# Tuning a minibinder against CheD, mutant by mutant

The target is the probable chemoreceptor glutamine deamidase CheD from Malikia.

Target sequence: MRYHSLMMGQIYAAADPCTISTVLGSCVAVCLWDQGREVGGVNHFMLPRWDGNGLPSPRFGNIAIPKLIEAVVAAGGRRTHLVAKVFGGGNVLGQGEPPLRFNVGFRNADYALQALALEEIPVVAQRIKPDHGTKIAFETSSGEVILRVLRRMERDPGRP

Starting binder: SKTYLGWQLWLDEEDGKYRLYADIILVTVDDDGNIQFFIEQFSAPVEEKDIDKKADEFLKEALKKFEKLLQ

Folding the sequences together gives this model.
Amino acid sequence: MRYHSLMMGQIYAAADPCTISTVLGSCVAVCLWDQGREVGGVNHFMLPRWDGNGLPSPRFGNIAIPKLIEAVVAAGGRRTHLVAKVFGGGNVLGQGEPPLRFNVGFRNADYALQALALEEIPVVAQRIKPDHGTKIAFETSSGEVILRVLRRMERDPGRP
Amino acid sequence: SKTYLGWQLWLDEEDGKYRLYADIILVTVDDDGNIQFFIEQFSAPVEEKDIDKKADEFLKEALKKFEKLLQ
């Protein structure tokens, strides 16, 4: 079984069976899968939208989600048969610090659900907005996602 | 303008070996109220005694990258 470790801002889709894993704090992963073709892929985006400044990249949800769809279709998936699973979007900023609107994790999670709804891709599972780190492993042949909770360290390194 | 820095550390253990993960976020708010987010993730294998040192290395690297992006 092939194993691919996906880094933030990356996309990976595979025609052959593989396991794709990634670790999420405030970032979100979308897993797309076509059951009949047994192909799928995963992205790992960090911010909801590219605002037009700098280079567009899959670090932004509005780039990453369409490109993931394209990648899974290029791997043999059928656009109209895709289903999604969504993970991550945890709160990294402490309570009582910046206003809640600065919670980029929640923004990423909400954006992913919104974007997938607009693409008419059903979300069949989600584990979002946790208070912990999340490690996922997606098996492209089965569409299964194995989730492990990564517990927060009790340390607070403070300000620089 | 205002700047906020947040980060969290996560420890993953497999077969008695540790891997440290860091998720580090800088939030800037300009004088017009526009918000920008800068995010870096790091991970590395680590021995328990070296966790603080490795975490400091991640923070320093994140701040270096954020400084470049703000220029």
């Amino acid at each position: 079984m092939r194993y691919h470790s996906l880094m933030m801002g990356q996309i990976y889709a595979a025609a052959d069976p593989c396991t794709i894993s990634t670790v999420l704090g405030s970032c979100v992963a979308v897993c797309l899968w076509d059951q009949g073709r047994e192909v799928g892929g995963v992205n790992h985006f960090m911010l909801p939208r590219w605002d037009g400044n700098g280079l567009p990249s899959p670090r932004f949800g509005n780039i990453a989600i369409p490109k993931l769809i394209e990648a899974v279709v290029a791997a043999g998936g059928r656009r109209t048969h895709l289903v999604a699973k969504v993970f991550g979007g945890g709160n990294v900023l402490g309570q009582g610090e910046p206003p809640l609107r600065f919670n980029v994790g929640f923004r990423n999670a909400d954006y992913a659900l919104q974007a997938l709804a607009l693409e008419e891709i059903p979300v069949v599972a989600q584990r979002i907005k946790p208070d912990h780190g999340t490690k996922i492993a997606f098996e492209t042949s089965s569409g299964e996602v194995i989730l492990r909770v990564l517990r927060r360290m009790e340390r607070d390194p403070g300000r620089p | 303008s205002k700047t906020y820095l947040g980060w969290q550390l996560w420890l993953d253990e497999e077969d008695g070996k540790y891997r440290l993960y860091a998720d580090i976020i800088l939030v800037t708010v300009d004088d017009d109220g526009n918000i920008q987010f800068f995010i870096e993730q790091f991970s590395a294998p680590v021995e328990e005694k070296d966790i603080d040192k490795k975490a400091d290395e991640f923070l320093k690297e994140a701040l270096k990258k954020f400084e470049k992006l703000l220029q």

All structures and binding effects here are computed, not measured.

## 1. Y4D+D23S+L59P

The binder's first-strand Y4 rests on target P98 and F102, its second-strand D23 hydrogen-bonds to target S26, and its helical L59 touches target P160. The predicted verdict on this mutant is strongly detrimental.

No reliable complex emerges. Losing an aromatic contact and putting proline into a helix are both plausible causes. The starting design remains the baseline.

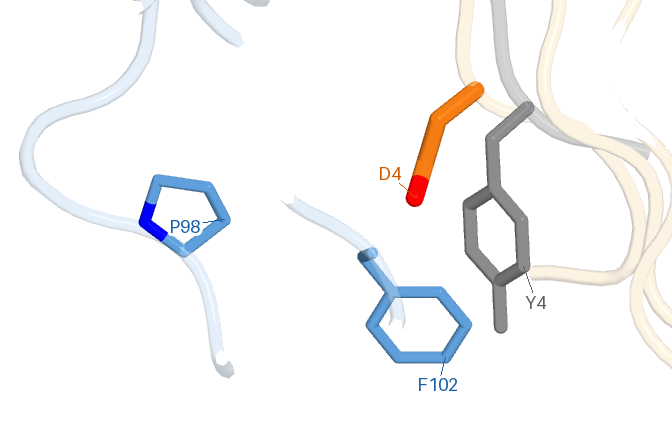
Y4D beside target P98 and F102, with the old side chain gray, the new one orange and target residues blue. Here and below, any dashes link polar atoms that lie close in one sampled model; the text counts only contacts that most of the models share.

## 2. D23V+V27M+L63I

D23 bonds to target S26 and touches V92, second-strand V27 lies against target L93 and F102, and helical L63 has no steady partner. The predicted consequence is roughly preserved binding.

The new valine keeps only target V92, and the methionine only F102. A fresh hydrogen bond from binder Q41 to target V23's backbone may offset the losses. The baseline stands.

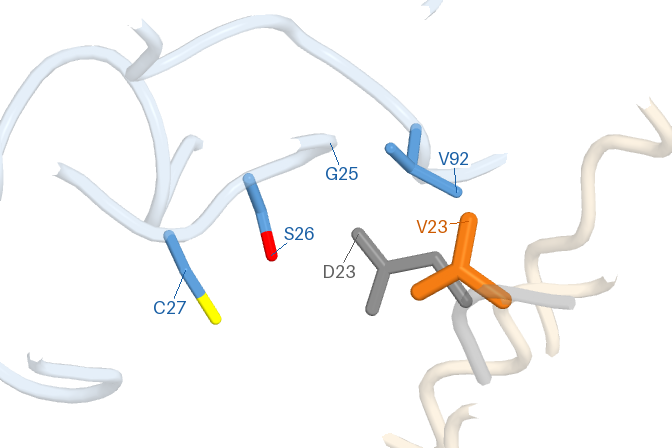
D23V with target G25, S26, C27 and V92.

## 3. L9V+D23E+I25V

First-strand L9 pairs backbones with target M153, D23 bonds to target S26, and second-strand I25 contacts target V92 and V104. Bearing these replacements, the binder is predicted to bind more strongly.

V9 keeps the pairing and adds target R155, while V25 trades target V104 for L93. The longer E23 retains both S26 hydrogen bonds and now nestles against target G25 and S26. That reach may help, as may valine's preference for strands, but no replacement is isolated. All three enter the baseline.

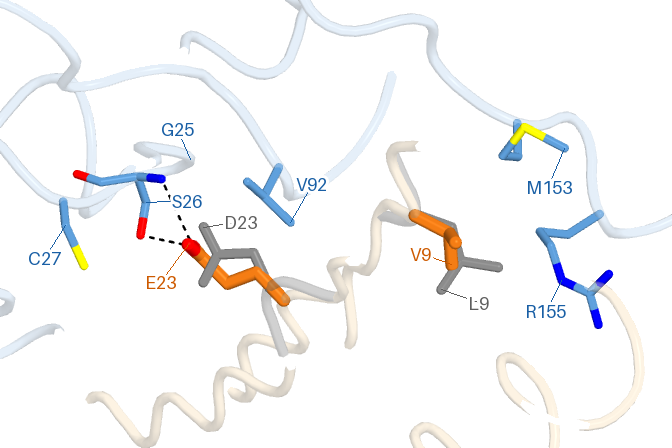
D23E and L9V near target G25, S26, M153 and R155.

## 4. Y4I+Y21W+I39V

Y4 covers target P98 and F102, second-strand Y21 touches target V23, and third-strand I39 meets target M46, L47 and V104. The computed binding verdict is much worsened.

The mutant has no dependable pose and is dropped. Shrinking two side chains that face hydrophobic surfaces may be responsible.

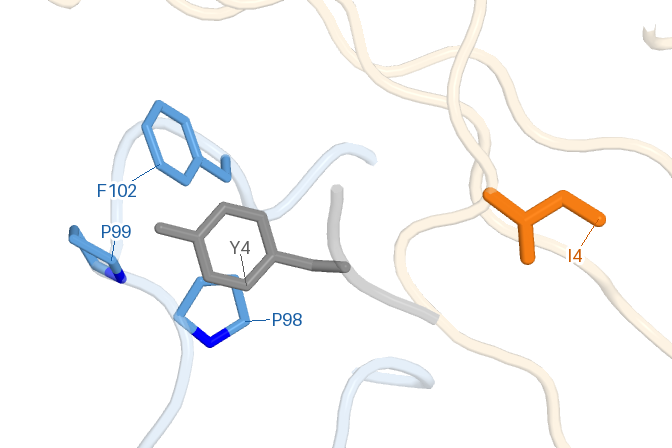
Y4I laid onto the baseline's pose, beside target P98, P99 and F102.

## 5. G6E+E14K+E23L

In the first strand, G6 grazes target V92 and L93, and E14 forms a salt bridge with target R148. E23 bonds to target S26. The resulting binder is predicted to be far looser than the baseline.

Its placement is uncertain, and it is discarded. A charge beside hydrophobic residues, a reversed charge and a side chain unable to hydrogen-bond could each contribute.

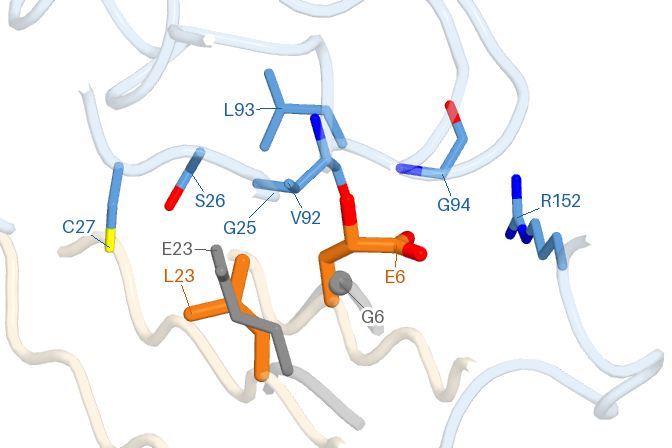
E23L and G6E near target S26, V92 and L93.

## 6. V9L+I39P+Q41L

V9 contacts target M153 and R155, I39 meets target M46, L47 and V104, and third-strand Q41 touches target M8. The predicted verdict is detrimental.

Both leucines keep the old partners, but P39 loses target V104. Proline also lacks the backbone NH used in sheet pairing, making it a likely culprit. The baseline stays.

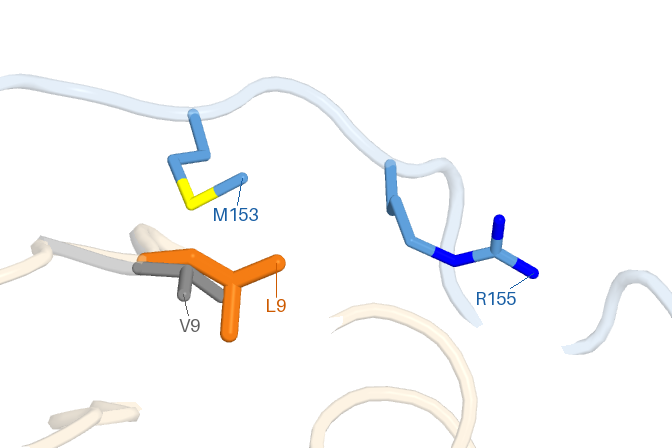
V9L against target M153 and R155.

## 7. Y21D+E23N+S43V

Y21 touches target V23, E23 fits against target G25 and S26, and third-strand S43 has no regular partner. The expected consequence is weakened binding.

D21 still reaches target V23, but offers a charge where there was a ring. N23 keeps the hydrogen bonds without the packing. These changes probably outweigh V43's new contact with target M7, and none is kept.

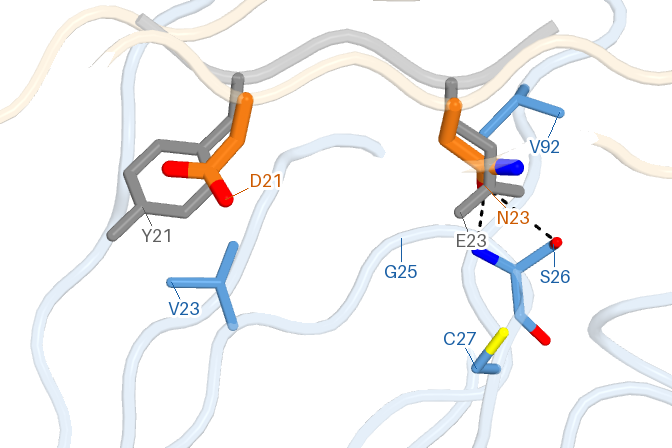
E23N and Y21D near target V23, G25 and S26.

## 8. Y4R+E23S+F37Y

Y4 lies on target P98 and F102, and E23 bonds to target S26. Third-strand F37 sits among target L47, F102, V104 and R107. With these replacements, the binder is predicted to bind less strongly.

R4 keeps tyrosine's partners, and Y37 gains hydrogen bonds to target R107 and R101's backbone. The short S23 loses its bonds to target S26, however, and the new polar contacts apparently cannot compensate. The baseline is unchanged.

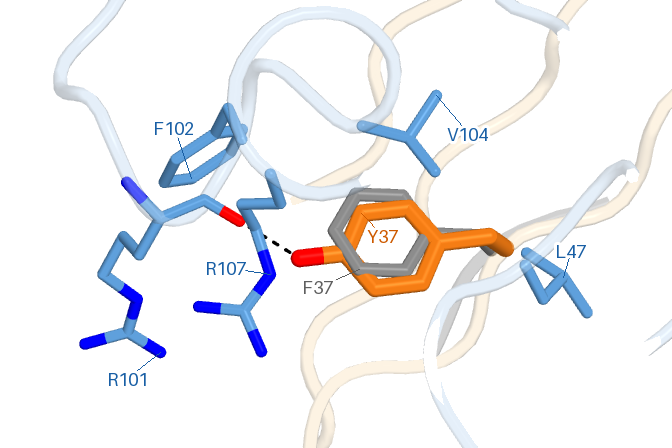
F37Y among target L47, R101, F102, V104 and R107.

## 9. G6A+W10Y+A55V

G6 skims target V92 and L93, first-strand W10 spans target G25, H132, G133, L150 and R152, and helical A55 touches target R155. The predicted binding verdict is about steady.

A6 settles on target L93, the smaller Y10 loses target L150, and V55 only brushes target R155. Small gains and losses seem to cancel, and the baseline remains.

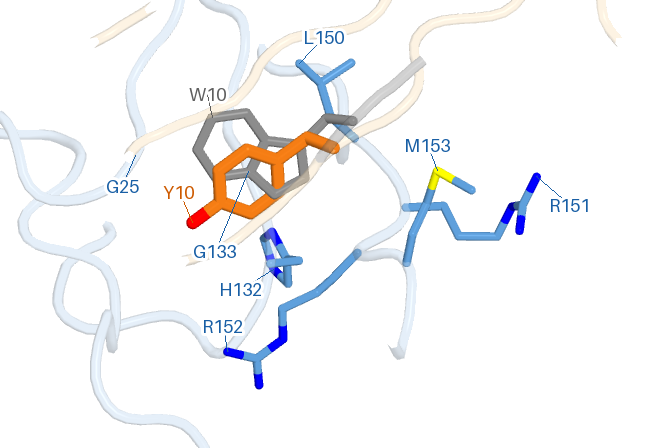
W10Y near target H132, G133, L150 and R152.

## 10. Q8Y+E14R+Q41I

First-strand Q8 bonds to target N91's backbone and touches V92 and R152. E14 pairs with target R148, and Q41 contacts target M8. This binder is modelled as looser than the baseline.

Y8 exchanges the N91 bond for bonds to target R152 and D131's backbone, I41 keeps target M8, and R14 forfeits the salt bridge. Positive charge near an arginine may hurt, though blame cannot be assigned. The mutant is set aside.

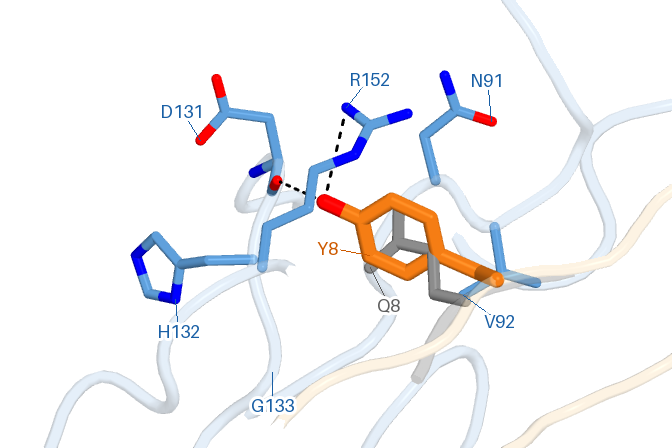
Q8Y near target N91, D131, H132 and R152.

## 11. V9F+E14H+I39T

V9 contacts target M153 and R155, E14 pairs with target R148, and I39 meets target M46, L47 and V104. The computed verdict is detrimental.

F9 trades target R155 for P157, H14 has no steady partner, and T39 keeps only target M46. Like mutant 6, this combines a bulkier residue 9 with a less hydrophobic residue 39, and either might be costly. Nothing carries forward.

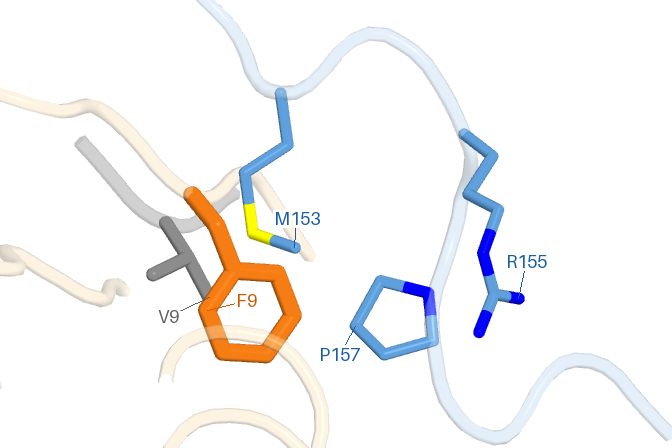
V9F beside target M153, R155 and P157.

## 12. G6D+F37L+L59F

G6 grazes target V92 and L93, F37 contacts target L47, F102, V104 and R107, and L59 now has no steady partner. The predicted consequence is greatly weakened binding.

L37 loses target F102 and R107, suggesting that this site needs a ring. D6 bonds to target G94's backbone but puts an acid against L93, as mutant 5 may have done. F59 finds no partner. The baseline holds.

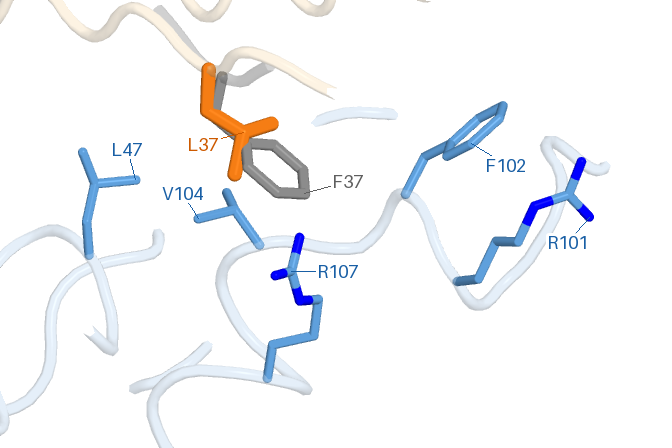
F37L among target L47, F102, V104 and R107.

## 13. W7A+V29E+I51L

First-strand W7 pairs backbones with target V92 and touches R155. Second-strand V29 contacts target F102, and helical I51 skims target M153. So altered, the binder is predicted to bind with about unchanged strength.

A7 keeps the backbone bond, E29 adds a salt bridge to target R101, and L51 sits against target M153. Either the tryptophan ring matters little or these gains cover its loss. The baseline stays.

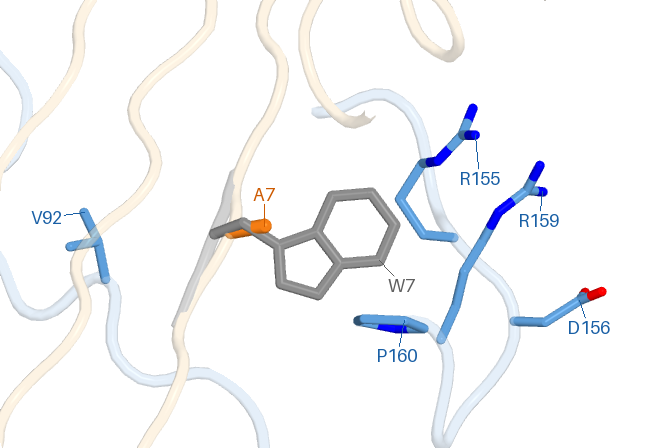
W7A near target V92 and R155.

## 14. E14K+I39V+Q41E

E14 pairs with target R148, I39 meets target M46, L47 and V104, and Q41 touches target M8. The computed binding verdict is roughly steady.

K14 loses the salt bridge and V39 keeps only target M46, while E41 adds target C27 and a hydrogen bond to H44. Binder D56 also gains a salt bridge to target R159. These gains may compensate, and neither E14K nor I39V alone seems to explain the earlier collapses. The baseline is retained.

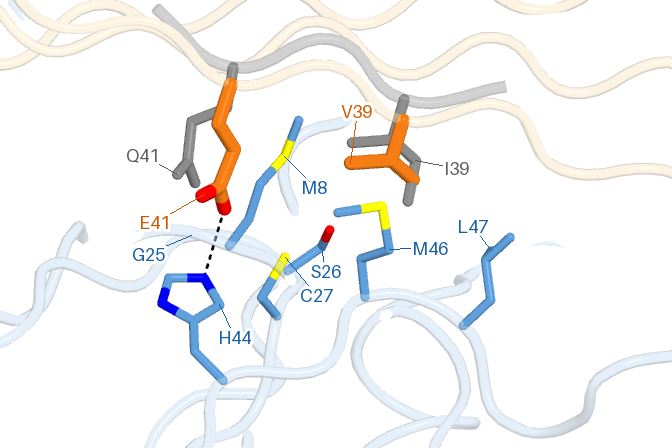
I39V and Q41E near target M8, C27, H44 and M46.

## 15. Y21W+Q41M+A44V

Y21 touches target V23, Q41 touches target M8, and third-strand A44 has no steady partner. The resulting binder is predicted to be tighter than the baseline.

W21 stays on target V23, and M41 now reaches both target M8 and V23, while V44 makes no lasting contact. The flexible methionine and larger ring may cover this hydrophobic spot better. Y21W also appeared in mutant 4, so the credit belongs to the combination, which becomes the baseline.

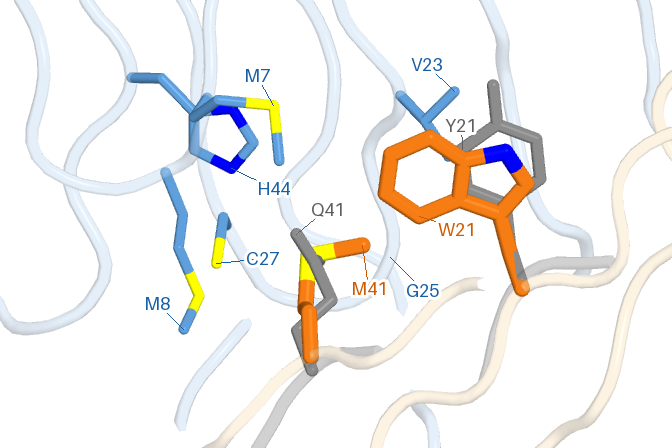
Q41M and Y21W near target M8 and V23.

## 16. W10Y+L11M+A55D

W10 spans target V23, G25, G133, L150 and R152. Its neighbor L11 pairs backbones with target R151 and touches M153, and A55 contacts target R155. The predicted verdict is strongly detrimental.

No trustworthy pose results. Mutant 9 tolerated W10Y, so the other replacements or the changed baseline probably matter. The mutant is dropped.

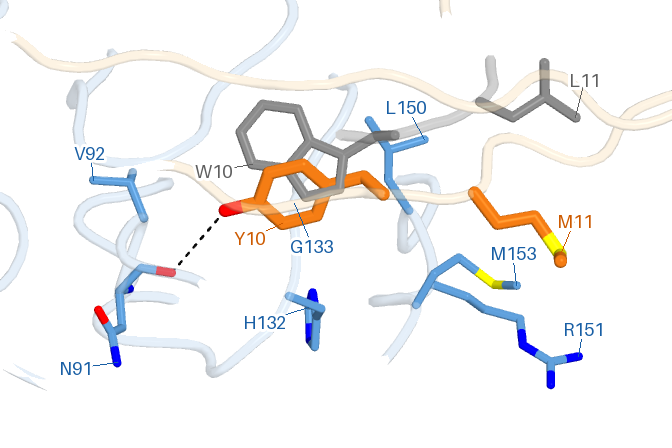
W10Y and L11M near target G133, L150, R151 and M153.

## 17. Y4L+W10Q+E13D

Y4 rests on target P98 and F102, W10 spans its broad site around target L150, and first-strand E13 makes a backbone hydrogen bond with target R148. The expected consequence is greatly weakened binding.

Again the complex cannot be placed reliably, plausibly because two aromatic anchors disappear together. The baseline stands.

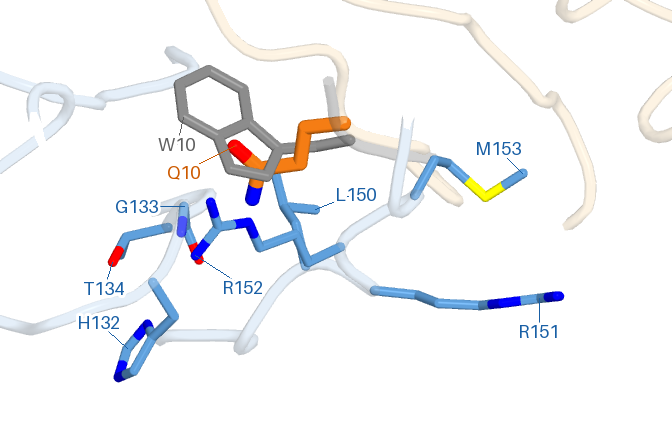
W10Q laid onto the baseline's pose, near target H132, G133, L150 and R152.

## What this target wants

The best design is mutant 15, carrying L9V+D23E+I25V+Y21W+Q41M+A44V. It is predicted to bind far better than the start, with a confidently modelled interface.

Final binder: SKTYLGWQVWLDEEDGKYRLWAEIVLVTVDDDGNIQFFIEMFSVPVEEKDIDKKADEFLKEALKKFEKLLQ

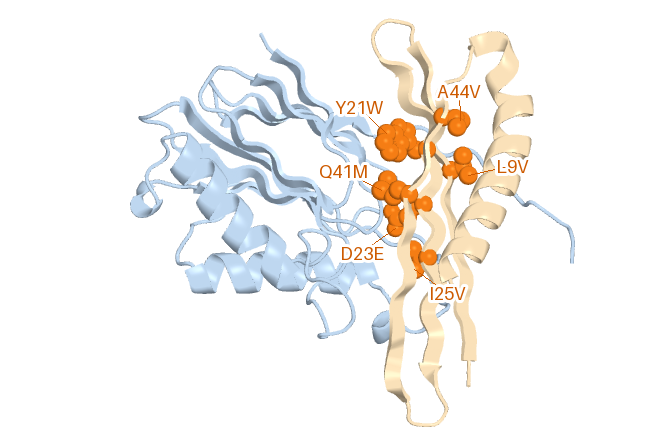
The final complex, with the target pale blue, the binder pale orange and side chains that differ from the start as orange spheres.

Because replacements always came in groups, each preference is an inference. The predictions favor aromatic rings at binder positions 4, 10 and 37: tyrosine on target P98 and F102, tryptophan between target G25 and L150, and phenylalanine among target L47, F102, V104 and R107. Binder V25, V27 and I39 extend the hydrophobic surface, and W21 and M41 together cover target V23 and M8.

They also favor glutamate at binder position 23, which both bonds to and packs against target S26. Binder V9 and L11 pair backbones with target M153 and R151. Acids suit the basic surroundings, with binder D12 and E14 facing target K135 and R148, and binder D52 and D56 facing target R155, although E14 can be lost when other contacts are gained.

The predictions disfavor replacing binder Y4 or F37, a nonaromatic residue at 10, acids at 6 or 21, serine at 23, and proline in the third strand or helix.